# Fitting a nanobody to a PemK/MazF toxin

A phenylalanine on a helix of the target sits at the heart of this site, with a second phenylalanine one turn along and a loop aspartate nearby. The target is a type II toxin-antitoxin system PemK/MazF family toxin from Erysipelotrichaceae, and the binder is a 113-residue nanobody. Nothing here comes from the bench: structures and binding effects alike are computed.

Target sequence: MKVEKGQVVYLKTENKNGKGHIQMGRRPFLVVSNDIGNRFSEFAMVVPLTTKLKKLSQPTHVVIDYNNSMVICEQIFTIRQSDIVKIECKISEFQMKFVDECLKNALGVV

Starting nanobody: QVQLQESGGGLVQAGGSLRLSCAASGNISSIVALGWYRQAPGKEREFVAAITNTGRTVYADSVKGRFTISRDNAKNTVYLQMNSLKPEDTAVYYCASSSGEYWGQGTQVTVSS

Here is the predicted structure of the unmutated complex.
Amino acid sequence: MKVEKGQVVYLKTENKNGKGHIQMGRRPFLVVSNDIGNRFSEFAMVVPLTTKLKKLSQPTHVVIDYNNSMVICEQIFTIRQSDIVKIECKISEFQMKFVDECLKNALGVV
Amino acid sequence: QVQLQESGGGLVQAGGSLRLSCAASGNISSIVALGWYRQAPGKEREFVAAITNTGRTVYADSVKGRFTISRDNAKNTVYLQMNSLKPEDTAVYYCASSSGEYWGQGTQVTVSS
């Protein structure tokens, strides 16, 4: 399954007891990697979402219209696209512009 | 439900300024961000600027440095200050919620050369 920038996704987890059972993780993530990479790589880059709305003035945090969730742009992860078990929705380009600015702030780029 | 009402559009000469207002009413506590789109005749609607309920702002590259978005939380109103206007800024300007669910009726901005 290939993802697109701006999609909210859930990742598979394995049971800690090593029994090989695949479960959907409880934490949603937002896809932030560009679509050229998403199309042609086995990997994508994601940031986590949280419903705990703390430190909202921090320049790497922004609330989006998915469950009133805060995007934590300083927590950038590379994942395998095969670890994605659900694509929940895609946030608007409007909202993604705020996320892009938060990513620039997190990385110290202009 | 949420209602968005734009005002402040009009005719202005190139180099001039206008300030648009978007007054929000109704059940507005769930609105994360408000912003402006514009649509010129024969063109697709394009993003202009937006502001979150916490004051974070973003701008389209074509308007950075010329347009300023702000909000007055007491009045539930978002403003778009448009300076150094160009004929290319001529469009109907729409206020919209970040989800795309709520839109105003639009206000015409015409910039003459």

Residues are numbered sequentially along each chain, not by an antibody scheme. In the starting model, the nanobody surrounds the target's F94 and F98 and hydrogen-bonds to its D65. Every change is made to the nanobody and judged against the template, meaning the best design so far.

## L34F and G35F

Q: CDR1 residues L34 and G35 only graze the target's F94. What happens when both become phenylalanine?

A: Predicted affinity falls, and the model finds no reliable way to dock the variant. Two rings may crowd the nanobody's fold or the space around F94, though either change could be responsible.

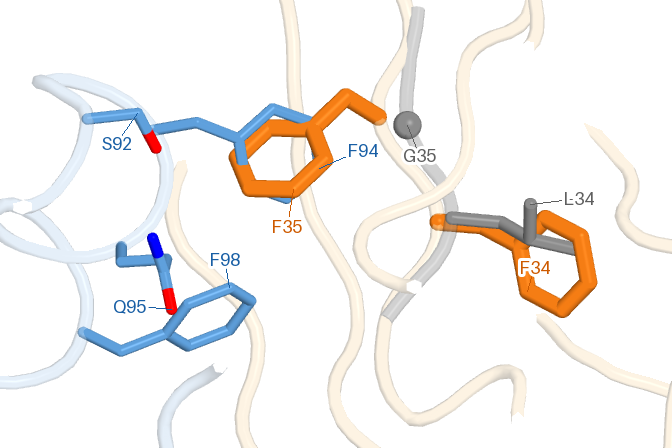
L34F and G35F laid onto the earlier pose near target S92, F94, Q95 and F98, with old side chains gray, new ones orange and target residues blue. These views use one predicted model apiece and draw its polar contacts as dashes; the text counts only contacts that most of the models share.

## S98V

Q: S98 in CDR3 hydrogen-bonds to the target's D65, bonds to S92 through its backbone and rests against F94. How does valine fare here?

A: It is expected to hurt, and the binding arrangement becomes uncertain. Valine lacks a hydroxyl and adds a branch, so lost polarity and extra bulk are both plausible causes.

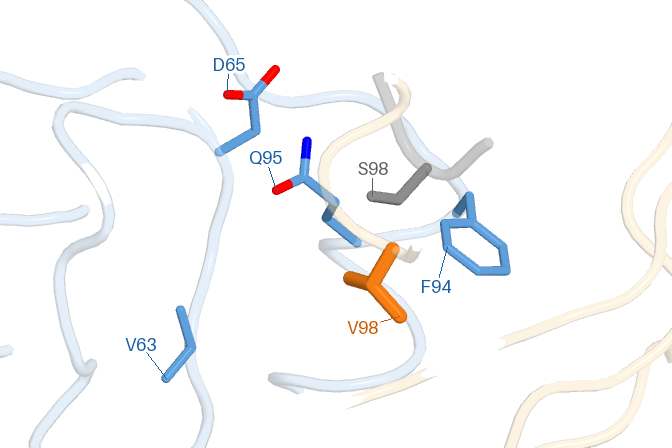
S98V beside target V63, D65, F94 and Q95.

## S98P

Q: What if that same serine, linked to the target's D65, S92 and F94, becomes proline?

A: The variant scores below the template in the prediction, with no dependable placement. Proline has neither a hydroxyl nor a backbone NH, and its ring may bend the loop away from its partners.

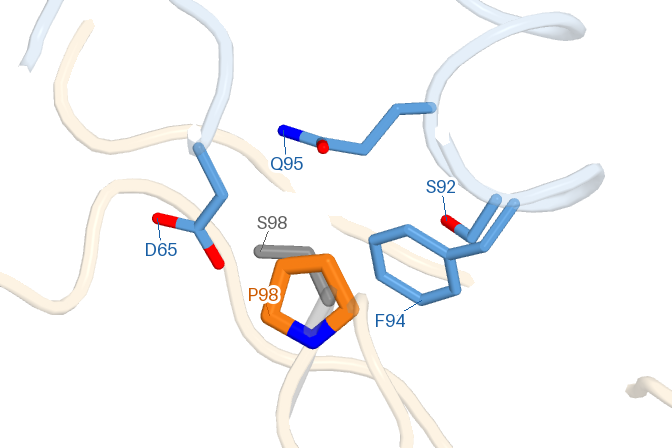
S98P beside target D65, S92, F94 and Q95.

## L34S and S99M

Q: L34 brushes the target's F94, while the backbone of CDR3's S99 bonds to D65. What do serine at 34 and methionine at 99 do?

A: Together they lower predicted affinity and leave the docking unresolved. Shrinking L34 could loosen the nanobody's core, or methionine could disturb CDR3; this trial cannot separate the two.

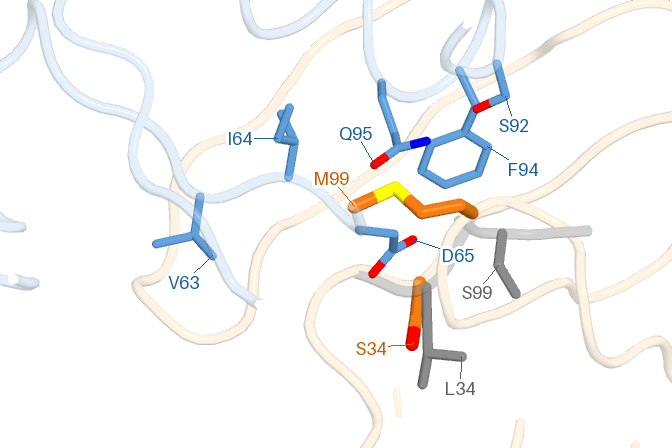
L34S and S99M laid onto the earlier pose near target V63, I64, D65, S92, F94 and Q95.

## T57W and S99Y

Q: T57 in CDR2 makes slight contact with the target's F98, and S99 has its backbone bond to D65. How do tryptophan and tyrosine compare?

A: The pair is expected to hurt binding. No trustworthy complex emerges, so there are no new contacts to read. One or both rings may be too large.

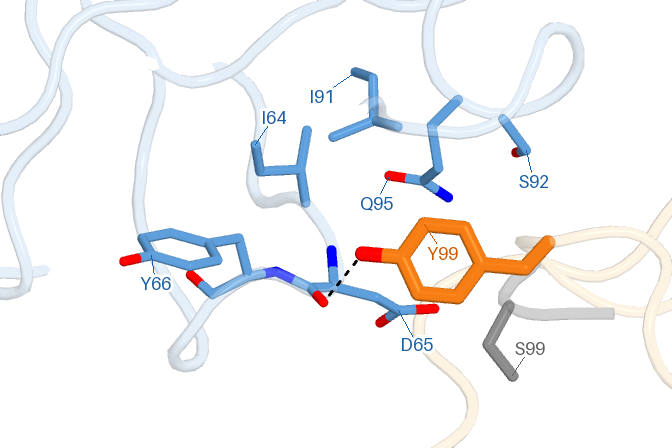
S99Y beside target I64, D65, Y66, I91, S92 and Q95.

## A96P

Q: A96, at the base of CDR3, lies just within reach of the target's F94. What does proline do there?

A: Predicted affinity is about level, and the template stays. P96 makes no lasting target contact, and the nanobody's S98 loses both its bond to D65 and its contact with F94. The contacts do not explain why this costs so little, but the result suggests that serine's bond is not indispensable.

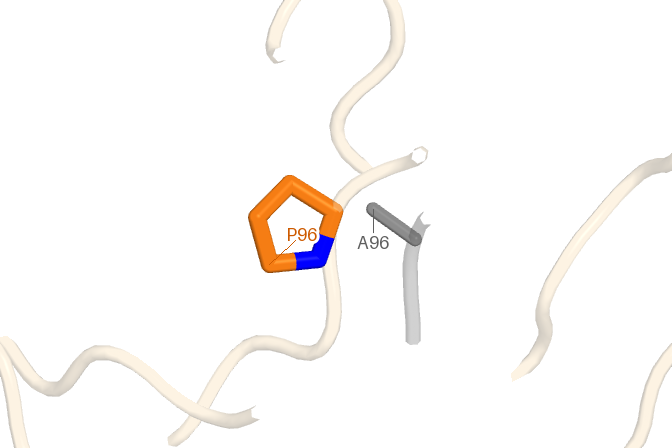
A96P, with no target residue close enough to be drawn.

## V32W, T52I and S98N

Q: V32 in CDR1 lies against the target's V63, I64 and D65; T52 in CDR2 meets F98; and S98 engages D65, S92 and F94. What follows from tryptophan, isoleucine and asparagine, respectively?

A: Predicted affinity falls, and the model cannot settle on a complex. All three side chains grow, so crowding is plausible, but no single change can be blamed.

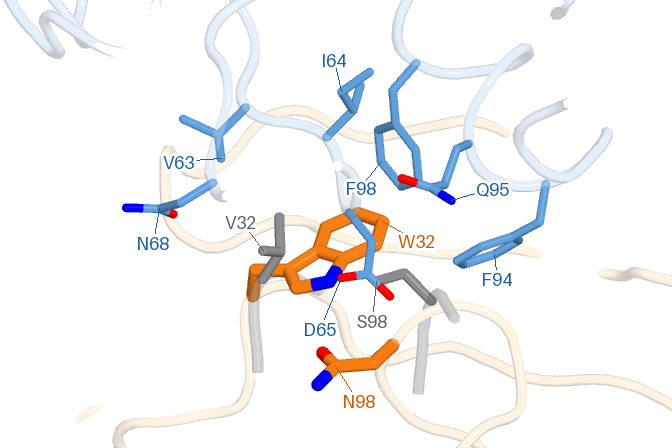
V32W and S98N among target V63, I64, D65, N68, F94, Q95 and F98.

## S98T

Q: S98 bonds to the target's D65 and S92 and touches F94. What about its close relative, threonine?

A: This variant scores below the template in the model and has no convincing binding geometry. Threonine keeps the hydroxyl, so hydrogen-bonding ability is not enough. Taken with valine and proline, it suggests a position with little tolerance for a different shape.

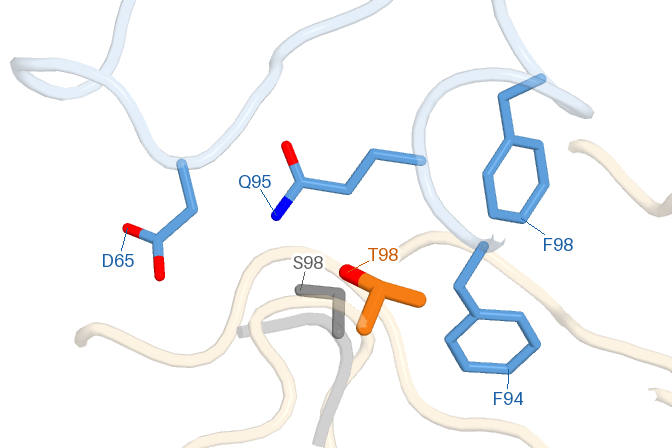
S98T beside target D65, F94, Q95 and F98.

## V32Q

Q: V32 leans on the target's V63, I64 and D65. How does glutamine alone perform?

A: Predicted affinity rises sharply, and this design becomes the template. Q32 keeps contact with V63 and I64, adds a hydrogen bond to the target's N68 and bonds to D65 through its backbone. Removing valine's branch next to the main chain may let CDR1 settle against D65, with the new amide possibly contributing too.

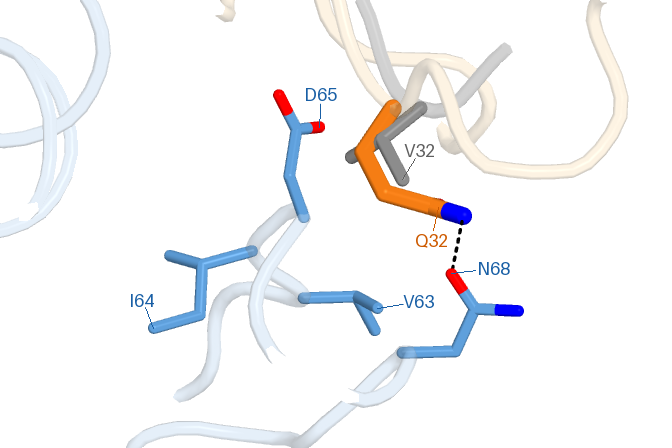
V32Q beside target V63, I64, D65 and N68.

## Q32A, R56M and G100L

Q: Q32 contacts the target's V63, I64, D65 and N68. R56 in CDR2 now bonds to the backbone of target S57 and Q58 and touches F98, while G100 in CDR3 has no steady partner. What do alanine, methionine and leucine do in their places?

A: The combination is expected to help, and all three changes enter the template. A32 retains the I64 contact and the backbone bond to D65, so the N68 bond appears dispensable in this setting. M56 gives up arginine's hydrogen bonds and lies against the target's F98 and C102. L100 covers target S92, E93 and F94, and the nanobody's framework Y37 gains a bond to E93. More nonpolar cover over both phenylalanines is a likely reason, although no change is tested alone.

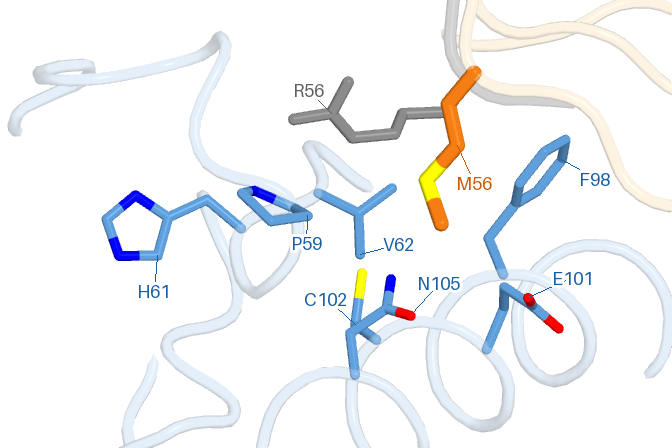
R56M among target P59, H61, V62, F98, E101, C102 and N105.

## A96L

Q: A96 still only skims the target's F94. What is the effect of leucine?

A: Predicted affinity falls steeply. L96 presses against F94, as the nanobody's F47 now does too, but three hydrogen bonds disappear: Y37 to target E93, the S98 backbone to target S92, and the S99 backbone to target D65. The larger side chain probably acts as a wedge, gaining local contact while displacing its neighbours.

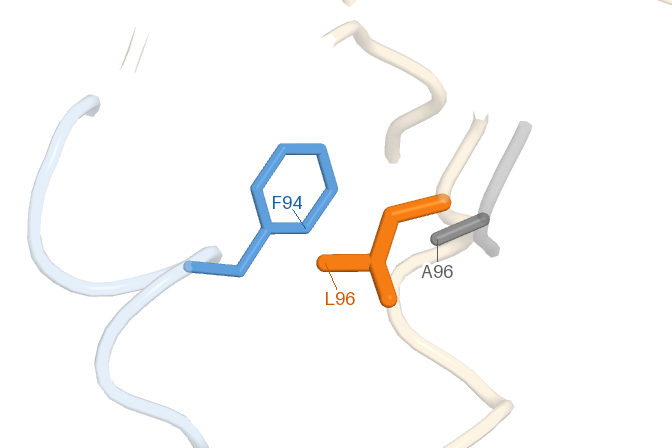
A96L beside target F94.

## T52N and V58L

Q: In CDR2, T52 touches the target's F98, and V58 spans K97, F98 and E101. How do asparagine at 52 and leucine at 58 fare?

A: The variant scores above the template in the prediction, and both changes are carried forward. Each new residue meets the same partners as before, so the contacts do not explain the gain. Leucine may fit more closely over the ring and the aliphatic stems of K97 and E101, but asparagine could equally be responsible.

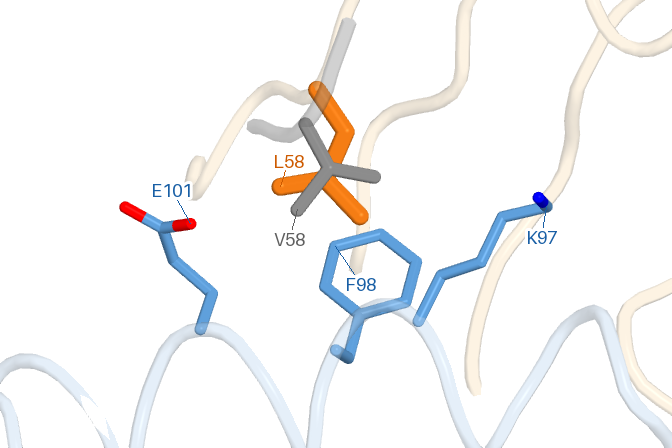
V58L beside target K97, F98 and E101.

## A33L

Q: A33 in CDR1 touches both of the target's phenylalanines, F94 and F98. What happens with leucine?

A: It is expected to hurt badly, and the model no longer places the nanobody with any assurance. Alanine's methyl group already reaches both rings, which probably leaves no room for more.

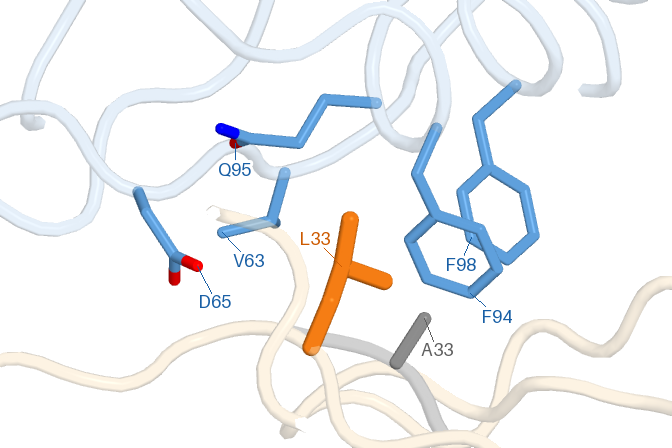
A33L among target V63, D65, F94, Q95 and F98.

## A96V and L100S

Q: A96 is at the fringe of the target's F94, and L100 covers S92, E93 and F94. What do valine at 96 and serine at 100 bring?

A: Predicted affinity falls. V96 contacts F94, but S100 has no steady partner, and the bonds from Y37 to target E93 and from the S98 backbone to target S92 are lost. Both also vanish with A96L alone, so bulk at 96 may contribute alongside the loss of leucine's cover.

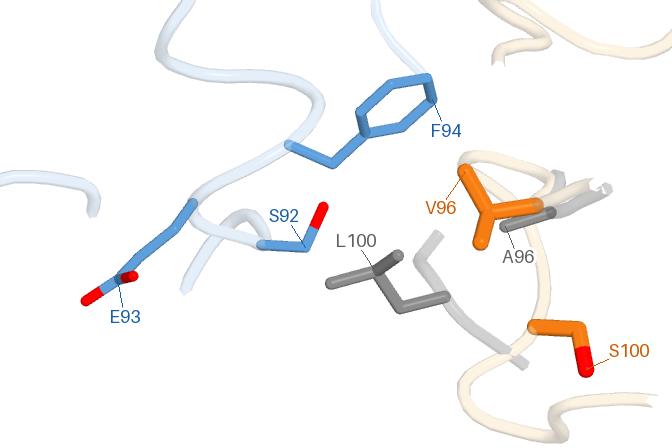
A96V and L100S beside target S92, E93 and F94.

## I31L, S98M and S99W

Q: I31 in CDR1 grazes the target's D65. S98 bonds to D65 and S92 and touches F94 and Q95, while the S99 backbone bonds to D65. How do leucine, methionine and tryptophan do, respectively?

A: The variant scores far below the template in the model, and its docking is unreliable. Crowding at the two serine positions would fit the earlier trials, though the three changes cannot be untangled.

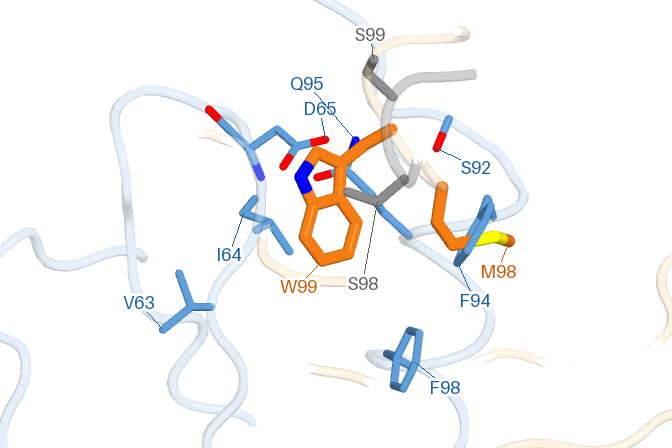
S98M and S99W laid onto the earlier pose near target V63, I64, D65, S92, F94, Q95 and F98.

## A50Y

Q: A50 in CDR2 sits against the target's F94 and F98. What comes of putting tyrosine there?

A: Predicted affinity drops a long way, and no credible complex forms in the model. Aromatic rings can stack well, but this one probably needs the space the target's rings already occupy.

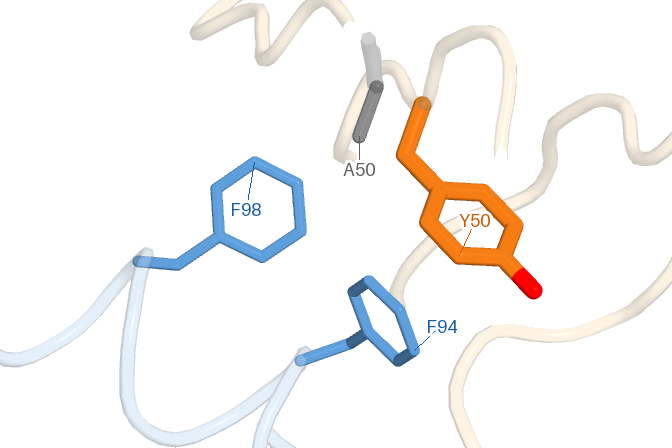
A50Y beside target F94 and F98.

## What this target wants from a binder

The best design comes from the T52N and V58L trial and differs from the start by V32A, T52N, R56M, V58L and G100L. Its predicted binding is far better than the starting nanobody's, and its interface is modelled with confidence.

Final nanobody: QVQLQESGGGLVQAGGSLRLSCAASGNISSIAALGWYRQAPGKEREFVAAINNTGMTLYADSVKGRFTISRDNAKNTVYLQMNSLKPEDTAVYYCASSSLEYWGQGTQVTVSS

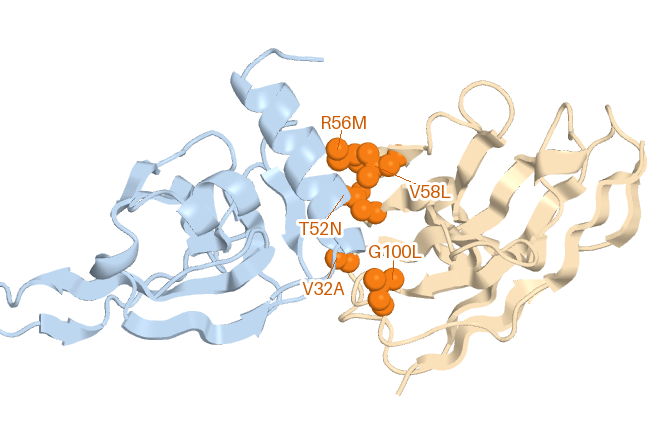
The final complex, with the target pale blue, the nanobody pale orange and side chains that differ from the start as orange spheres.

The predictions favor a hollow for the target's F94 and F98, lined with small residues. The nanobody's A33 and A50 touch both rings, with A96 close by, and a bulky replacement at any of the three is expected to hurt badly.

Around the rim, they favor larger nonpolar side chains: M56 against the target's F98, E101 and C102, L58 across K97, F98 and E101, and L100 over S92, E93 and F94. These, like N52 beside F98, are supported only as parts of combinations. In the framework, Y37 meets the target's F94 and bonds to E93, while F47 rests against K97.

At the target's D65, the predictions favor a close approach by the nanobody's backbone at 32 and 99. Glutamine and alanine at 32 both make that bond, which valine does not. Serine is preferred at 98, where even threonine lowers predicted affinity. It is also the cautious choice at 99, although larger residues there are tried only alongside other changes. Above all, the predictions argue against adding bulk where the nanobody already closely surrounds the two rings.